The target is glutathione-specific gamma-glutamylcyclotransferase from Enterobacterales, an enzyme that breaks down glutathione.

Target sequence, possibly one domain of the protein: MFGRLGVGRYLSDDERHASMLEMLQSRPEGEGIWIFAYGSLIWNPALEFDLSYRGVLKNWKRAFCMKLTAGRATGDSHGRMLALVPGTGTEGIAYRLRENDLQYELVVLWKREMSTTSYIPKWEQVELYNGEVITALVFVMSQNDANFDCNYESENVAECIARAQGPLGTNADYLHRLNNALEENNVTDEYILQLAEKVAKMHACKEHLQ

Starting design, a helical minibinder of 75 residues: MFTKEEKKEIIKKFKIIFEHAENDDQIFDLVKQYLSKMGDEKYYALLFKIYRRSVKNPDKTFREVVEEVIEELEQ

Computed backbone of the complex, before any changes:
Amino acid sequence: MFGRLGVGRYLSDDERHASMLEMLQSRPEGEGIWIFAYGSLIWNPALEFDLSYRGVLKNWKRAFCMKLTAGRATGDSHGRMLALVPGTGTEGIAYRLRENDLQYELVVLWKREMSTTSYIPKWEQVELYNGEVITALVFVMSQNDANFDCNYESENVAECIARAQGPLGTNADYLHRLNNALEENNVTDEYILQLAEKVAKMHACKEHLQ
Amino acid sequence: MFTKEEKKEIIKKFKIIFEHAENDDQIFDLVKQYLSKMGDEKYYALLFKIYRRSVKNPDKTFREVVEEVIEELEQ
Repeated sequence: MFGRLGVGRYLSDDERHASMLEMLQSRPEGEGIWIFAYGSLIWNPALEFDLSYRGVLKNWKRAFCMKLTAGRATGDSHGRMLALVPGTGTEGIAYRLRENDLQYELVVLWKREMSTTSYIPKWEQVELYNGEVITALVFVMSQNDANFDCNYESENVAECIARAQGPLGTNADYLHRLNNALEENNVTDEYILQLAEKVAKMHACKEHLQ
Repeated sequence: MFTKEEKKEIIKKFKIIFEHAENDDQIFDLVKQYLSKMGDEKYYALLFKIYRRSVKNPDKTFREVVEEVIEELEQ
């Protein structure tokens, strides 16, 4: 029934708009809005911004905690997708949207990020590598979502990522592309590195036995 | 710029997405999943073009936007 995000309820355009307005109502003071990127926004922001800095998002970490049942997986062989869960911090990129661009850019951002109830928009602190601390918009995993799976440590998910595939490609290809993109952007994440190494070793071992 | 073979593969994947998706929101999610996974700047540029066209044309379904892109690739 639902796409790669799984069993979460799809949001209507009205619901997305209401979610966006709620976040704008509670926005931090200052010119423009900061967005924190930890996934595809890093290598393809598709946003108009005037500032970009690497930084550390406090109190969150990357995890392959969202079950995937379509696209790069099937209902019979589930995969995993990236989200943020509570943690001690993670490195990413913060982009500042210009004040005059906000309405258009946020509508685009909500379209791409808020297709279902699986993500929650939040204001969170980021320590930028230029020394500043800012408050940024970030989309994190809803731990009440039916697709949330707390068993996301790398040793627990590597096998299903290594195995899952569907009509749009493999789950492992997504992981390796994510890892490569983080490296190309000088973003370090030990969890992603370990997971990518485990999956690569599983494929190398499989090749060897054949 | 996409090669002929790349264009054929993209069109094939978009049509598979149309066959598997149950609604327009799912088309959007599967197109995003497909184009994000390619990791190539030209695939990201295509995804960006689709996003912005969709937002600029609120009366079009996401399917209609993707169909326009298919027509452009076929030219």

The site on the target includes a helical stretch from Y104 to E113, the segment from S40 to L47, and loops carrying Y10, A70 to R72, S115, P167 and L168. All structures and binding outcomes here are computed predictions, and none comes from an experiment. Each trial is compared with the current lead, the best design so far.

Trial 1. What does Y44N, in the binder's third helix, do to the starting design?

Prediction: Y44N improves predicted binding and is carried forward. The tyrosine hydrogen-bonds to target W43 and rests against target W43 and N44. The asparagine still touches target N44 but hydrogen-bonds to the backbone of target A46, while binder K32 and S36 gain contacts with target R112 and W43, respectively. A short polar side chain may let the binder settle closer to this loop.

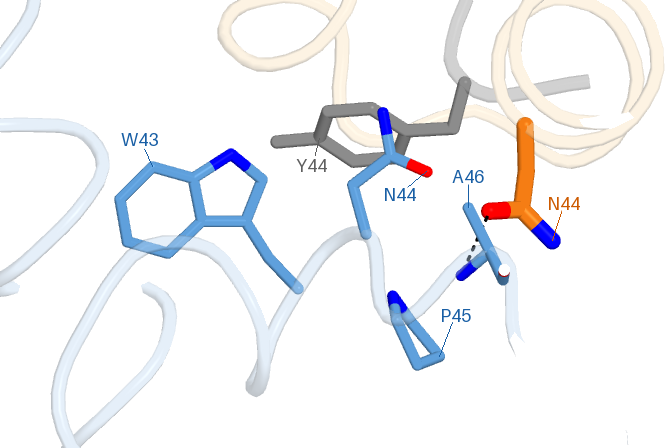
Y44N beside target W43, N44, P45 and A46, with the old side chain gray, the new one orange and target residues blue. Only one of the repeated predictions is pictured each time, with dashes for its possible hydrogen bonds; the text goes by what most predictions agree on, which may be fewer bonds.

Trial 2. How does K56Y, farther along the third helix, compare?

Prediction: Modelled binding is essentially unchanged by K56Y, so the lysine stays. Both side chains lie against target Y104, suggesting that a ring offers little beyond the lysine's hydrocarbon stem. Elsewhere, binder E22 gains a salt bridge to target R4, while the new contacts of binder K32 and S36 disappear.

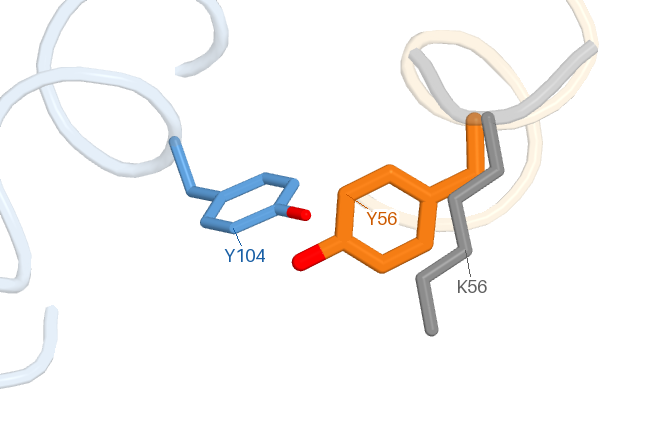
K56Y beside target Y104.

Trial 3. What follows when F48Y adds a hydroxyl in the third helix?

Prediction: F48Y leaves predicted binding about the same and is not kept. The tyrosine retains the phenylalanine's contacts with target A46 and L47, reaches target E48 and hydrogen-bonds to target E105. That bond may only repay the cost of stripping water from the polar groups.

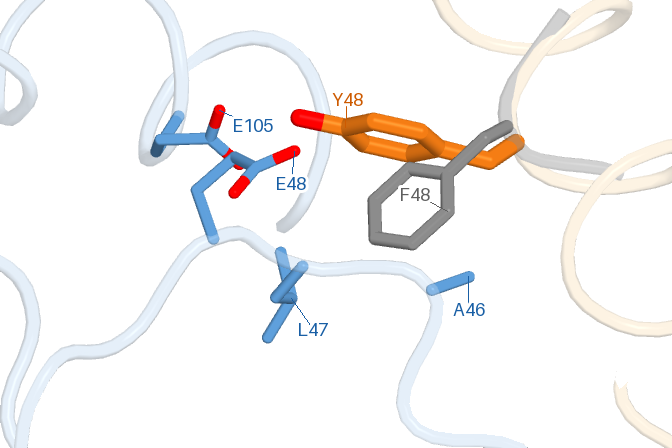
F48Y with target A46, L47, E48 and E105.

Trial 4. What is the effect of V55G in the same helix?

Prediction: With V55G, predicted binding is greatly reduced, and the valine stays. It nestles against target Y104, V107 and V108, whereas glycine only grazes target Y104 and K111. The replacement probably uncovers a hydrophobic patch, and glycine's flexibility may also weaken the helix.

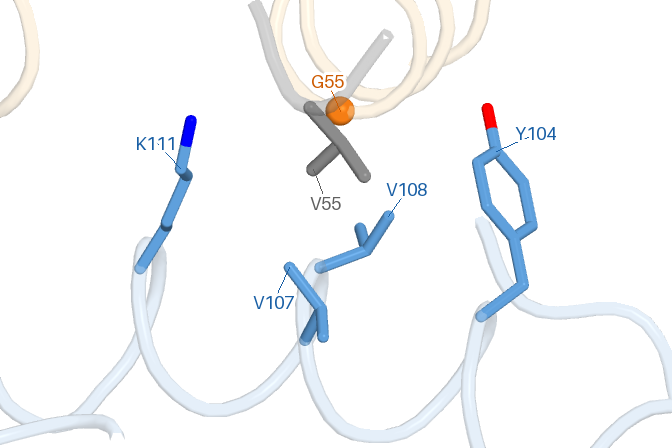
V55G with target Y104, V107, V108 and K111.

Trial 5. How does the design fare with R52M, one turn away?

Prediction: R52M sharply reduces predicted binding and is set aside. The arginine lies along target Y104 and forms a salt bridge with target E105. Methionine is also long but has no charge, so losing the salt bridge is a plausible cause. The variant cannot be placed reliably on the target, leaving its contacts unknown.

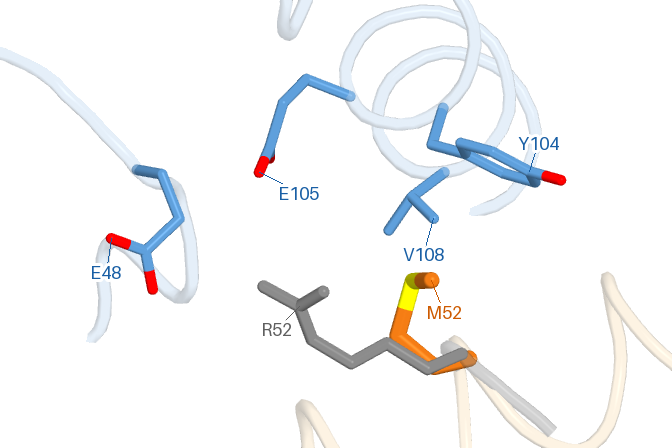
R52M with target E48, Y104, E105 and V108.

Trial 6. What about I17M+R52L, in the first and third helices?

Prediction: Computed binding is greatly reduced for I17M+R52L, and the current lead stands. In that lead, binder I17 touches target L168 and binder R52 pairs with target E105. The variant has no trustworthy bound arrangement to inspect. Leucine, like methionine, cannot form the salt bridge, which fits a need for arginine's charge, though I17M may contribute too.

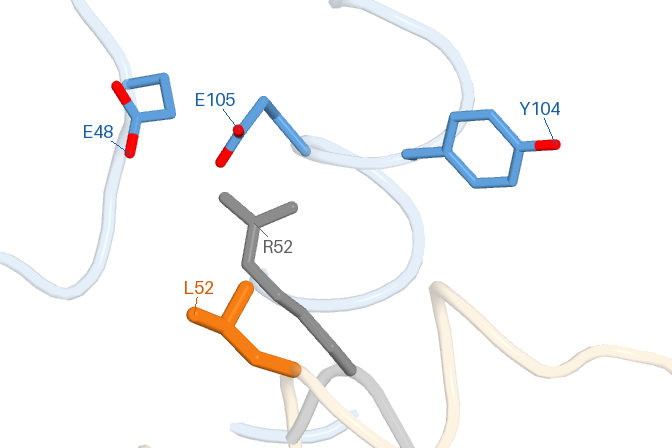
R52L with target E48, Y104 and E105.

Trial 7. What happens with Y34L+E41A, in the second and third helices?

Prediction: Y34L+E41A greatly improves predicted binding, and both replacements enter the current lead. The tyrosine by now only brushes target L168, and the leucine is similarly slight in its contact with target R72 and L168. The glutamate has no steady partner, while the alanine just reaches target W43 and N44.

Elsewhere, binder Q33 gains contact with target L68, binder K37 meets target Y174, and binder N44 hydrogen-bonds to target R112. Other contacts go, including the bond from binder K13 to the backbone of target P167. Smaller side chains may let the helices reseat, but the direct contacts do not explain the gain, and neither replacement can be credited alone.

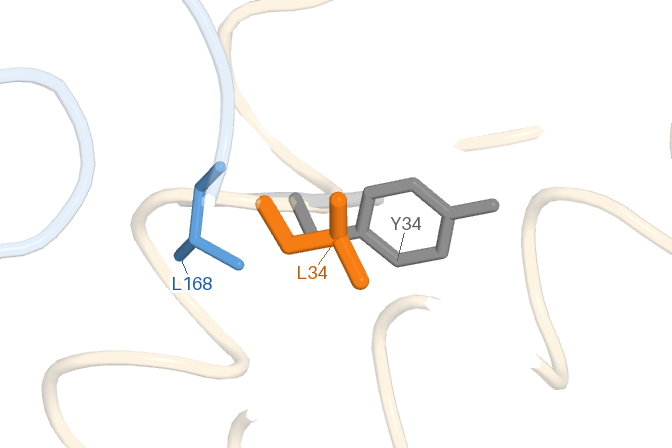
Y34L beside target L168.

Trial 8. How does K32W+S36V, in the second helix, affect the design?

Prediction: A large reduction in predicted binding follows K32W+S36V, so neither is kept. The lysine touches target R112 and hydrogen-bonds to its backbone, whereas the tryptophan lies against target M81. The valine, like the serine, only skims target S40 and W43. Binder N44 also loses its bond to target R112. Weaker anchoring there is a likely cause, although the two replacements are not separated.

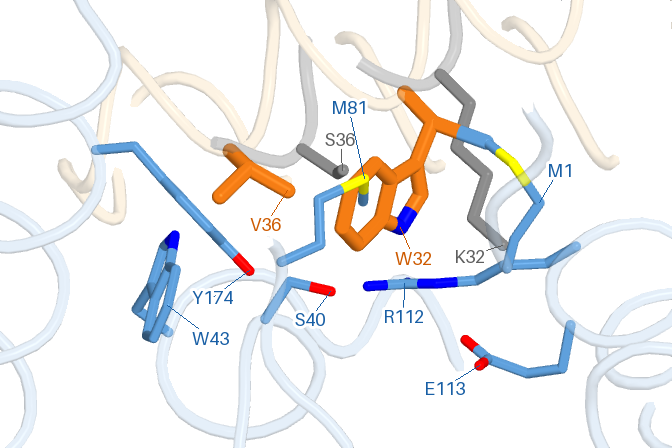
K32W+S36V with nearby target residues, including S40, W43, M81 and R112.

Trial 9. What does K37G, late in the second helix, do?

Prediction: Predicted binding is improved by K37G, which joins the current lead. The lysine rests on target Y174, while the glycine makes only glancing contact with target R72, Y174 and R177. The contacts do not account for the gain. One possibility is that it helps to remove a positive charge near two target arginines.

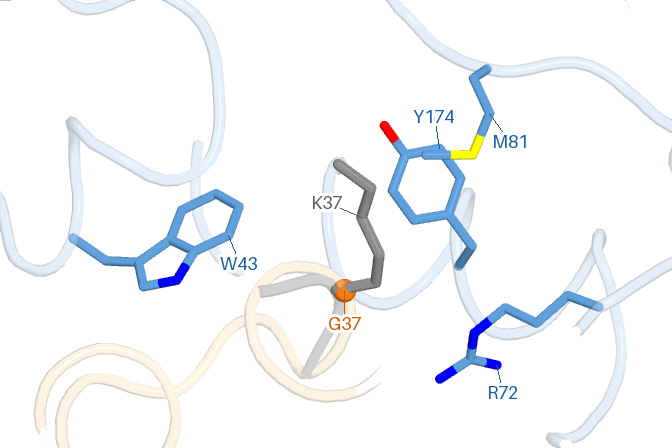
K37G with target W43, R72, M81 and Y174.

Trial 10. How does S36F+F48Q, spanning the second and third helices, compare?

Prediction: S36F+F48Q reduces predicted binding and is dropped. Binder F48 now sits among target L41, P45, A46, L47, V108 and R112. Glutamine hydrogen-bonds to target R112 and the backbone of target A46, but gives up most of that packing. At binder position 36, phenylalanine presses on target S40 and R112, which serine hardly reaches. Either replacement could be responsible.

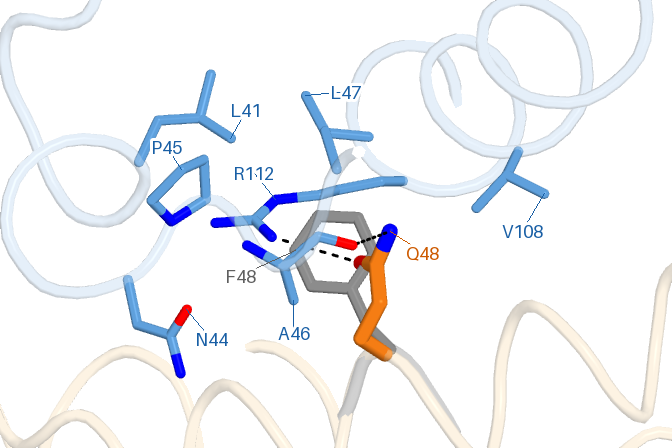
F48Q with target L41, N44 to L47, V108 and R112.

Trial 11. And what does S36F do alone?

Prediction: On its own, S36F also reduces predicted binding, so the serine remains. The ring again adds contact with target S40 and R112, but it may suit these polar surroundings poorly. Since this replacement is enough to cause a loss, the previous outcome cannot be pinned on F48Q.

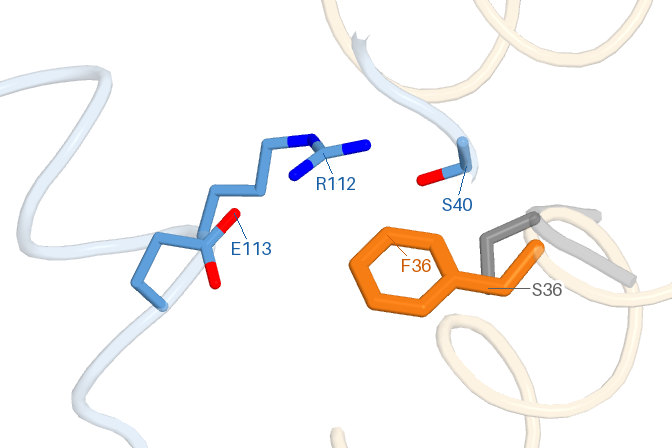
S36F with target S40, R112 and E113.

Trial 12. What comes of D25F+A45T, in the second and third helices?

Prediction: D25F+A45T makes no appreciable difference to predicted binding and is not adopted. The phenylalanine touches target Y10, as the aspartate does. The threonine hydrogen-bonds to target N44, which the alanine scarcely meets. Either both replacements matter little or their effects cancel.

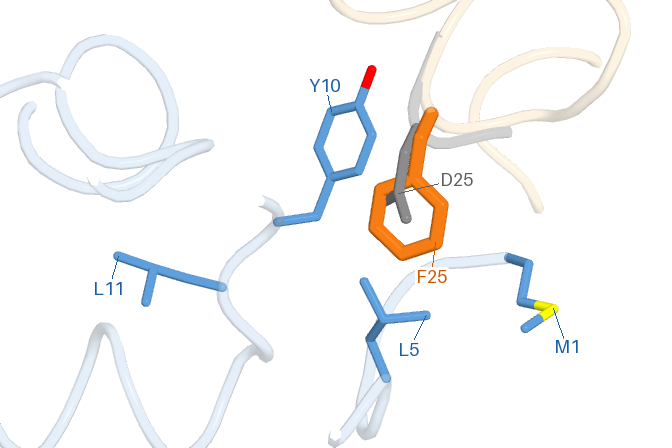
D25F with target M1, L5, Y10 and L11.

Trial 13. How does the design respond to D29F in the second helix?

Prediction: Under D29F, computed binding is about unchanged, and the aspartate stays. It touches target Y10 and hydrogen-bonds to target Y10 and S115, while the phenylalanine lies against target Y10 and L68. Nonpolar contact may make up for the lost bonds.

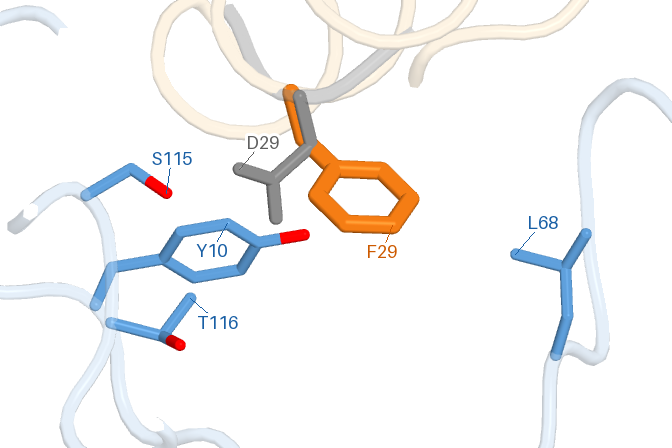
D29F with target Y10, L68, S115 and T116.

Trial 14. What is the effect of I16W+D40L, in the first helix and a binder loop?

Prediction: Modelled binding is reduced with I16W+D40L, leaving the current lead in place. Tryptophan touches target P167 just as isoleucine does, but binder H20 loses its contact with that proline. Aspartate and leucine both merely brush target W43, the leucine also nearing target R177. Crowding around the proline or a less suitable loop residue could be the cause, and the trial cannot tell them apart.

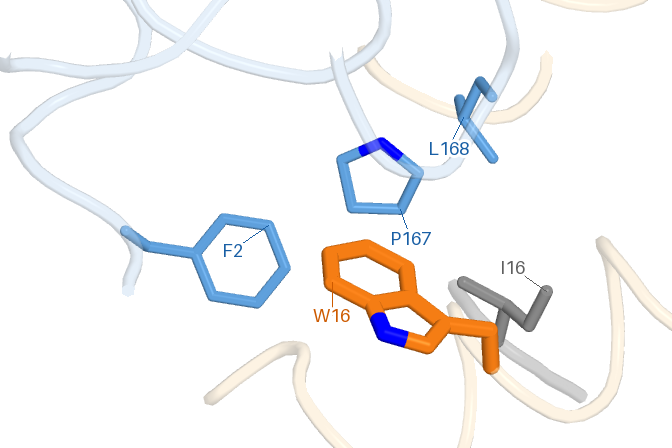
I16W with target F2, P167 and L168.

Trial 15. What happens when D29E+S36E puts two glutamates in the second helix?

Prediction: Predicted binding holds roughly level with D29E+S36E, which is not kept. Binder E29 retains the hydrogen bond to target S115, loses the one to target Y10 and reaches target T116. Binder E36 forms a salt bridge with target R112 that serine cannot make, but also sits close to target E113. Attraction and repulsion may offset each other.

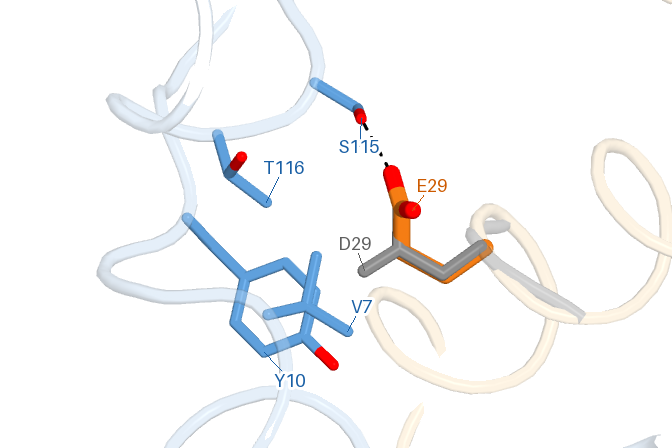
D29E with target V7, Y10, S115 and T116.

Trial 16. How does H20I+Y51I, in the first and third helices, fare?

Prediction: H20I+Y51I improves predicted binding, and both are carried forward. At binder position 20, isoleucine touches target P167 less than histidine does. At position 51, isoleucine keeps the tyrosine's contacts with target K111 and R112 and adds target V108, which binder V55 gives up. A compact branched side chain may fit this helix better, though neither replacement is tested alone.

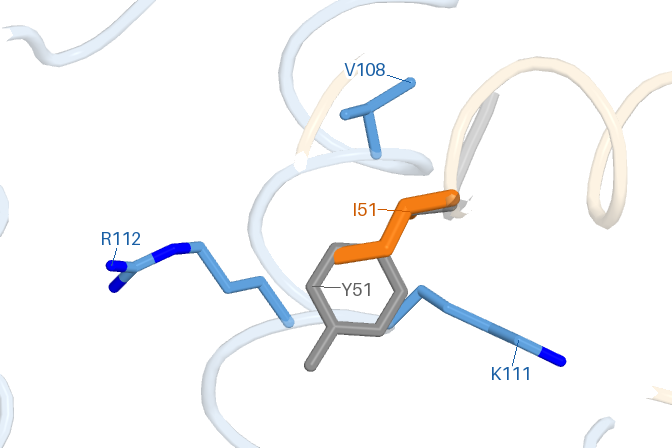
Y51I with target V108, K111 and R112.

The best design overall carries H20I+Y34L+K37G+E41A+Y44N+Y51I. Its predicted binding is greatly improved over the start, and its interface is modelled with confidence.

Final sequence: MFTKEEKKEIIKKFKIIFEIAENDDQIFDLVKQLLSGMGDAKYNALLFKIIRRSVKNPDKTFREVVEEVIEELEQ

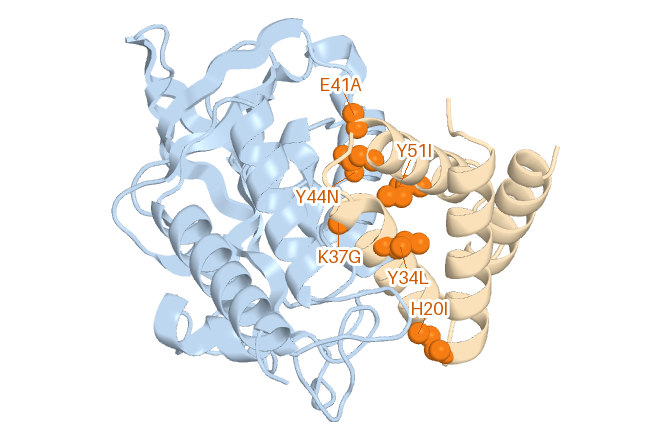
The whole final complex, with the target pale blue, the binder pale orange and side chains that differ from the start as orange spheres.

Against the target's Y104 to R112 stretch, the predictions favor a binder with valine at 55 covering the hydrophobic patch and arginine at 52 pairing with target E105. Isoleucine at 51 is favored together with isoleucine at 20. Beside the target's S40 to L47 segment, they favor a small hydrogen-bonding asparagine at binder position 44 and accept either phenylalanine or tyrosine at 48. The best design also keeps binder K32 bonded to the backbone of target R112, with nonpolar I16, I17 and L30 covering target P167 and L168.

Where the binder touches the target lightly, the predictions favor less bulk: glycine at 37, and leucine at 34 combined with alanine at 41. Binder positions 25, 29, 45 and 56 appear tolerant of the alternatives tried. The predictions argue against glycine at 55, an uncharged hydrophobic residue at 52, phenylalanine at 36, and the pairs K32W+S36V and I16W+D40L. An extra hydrogen bond or salt bridge does not by itself ensure improved predicted binding.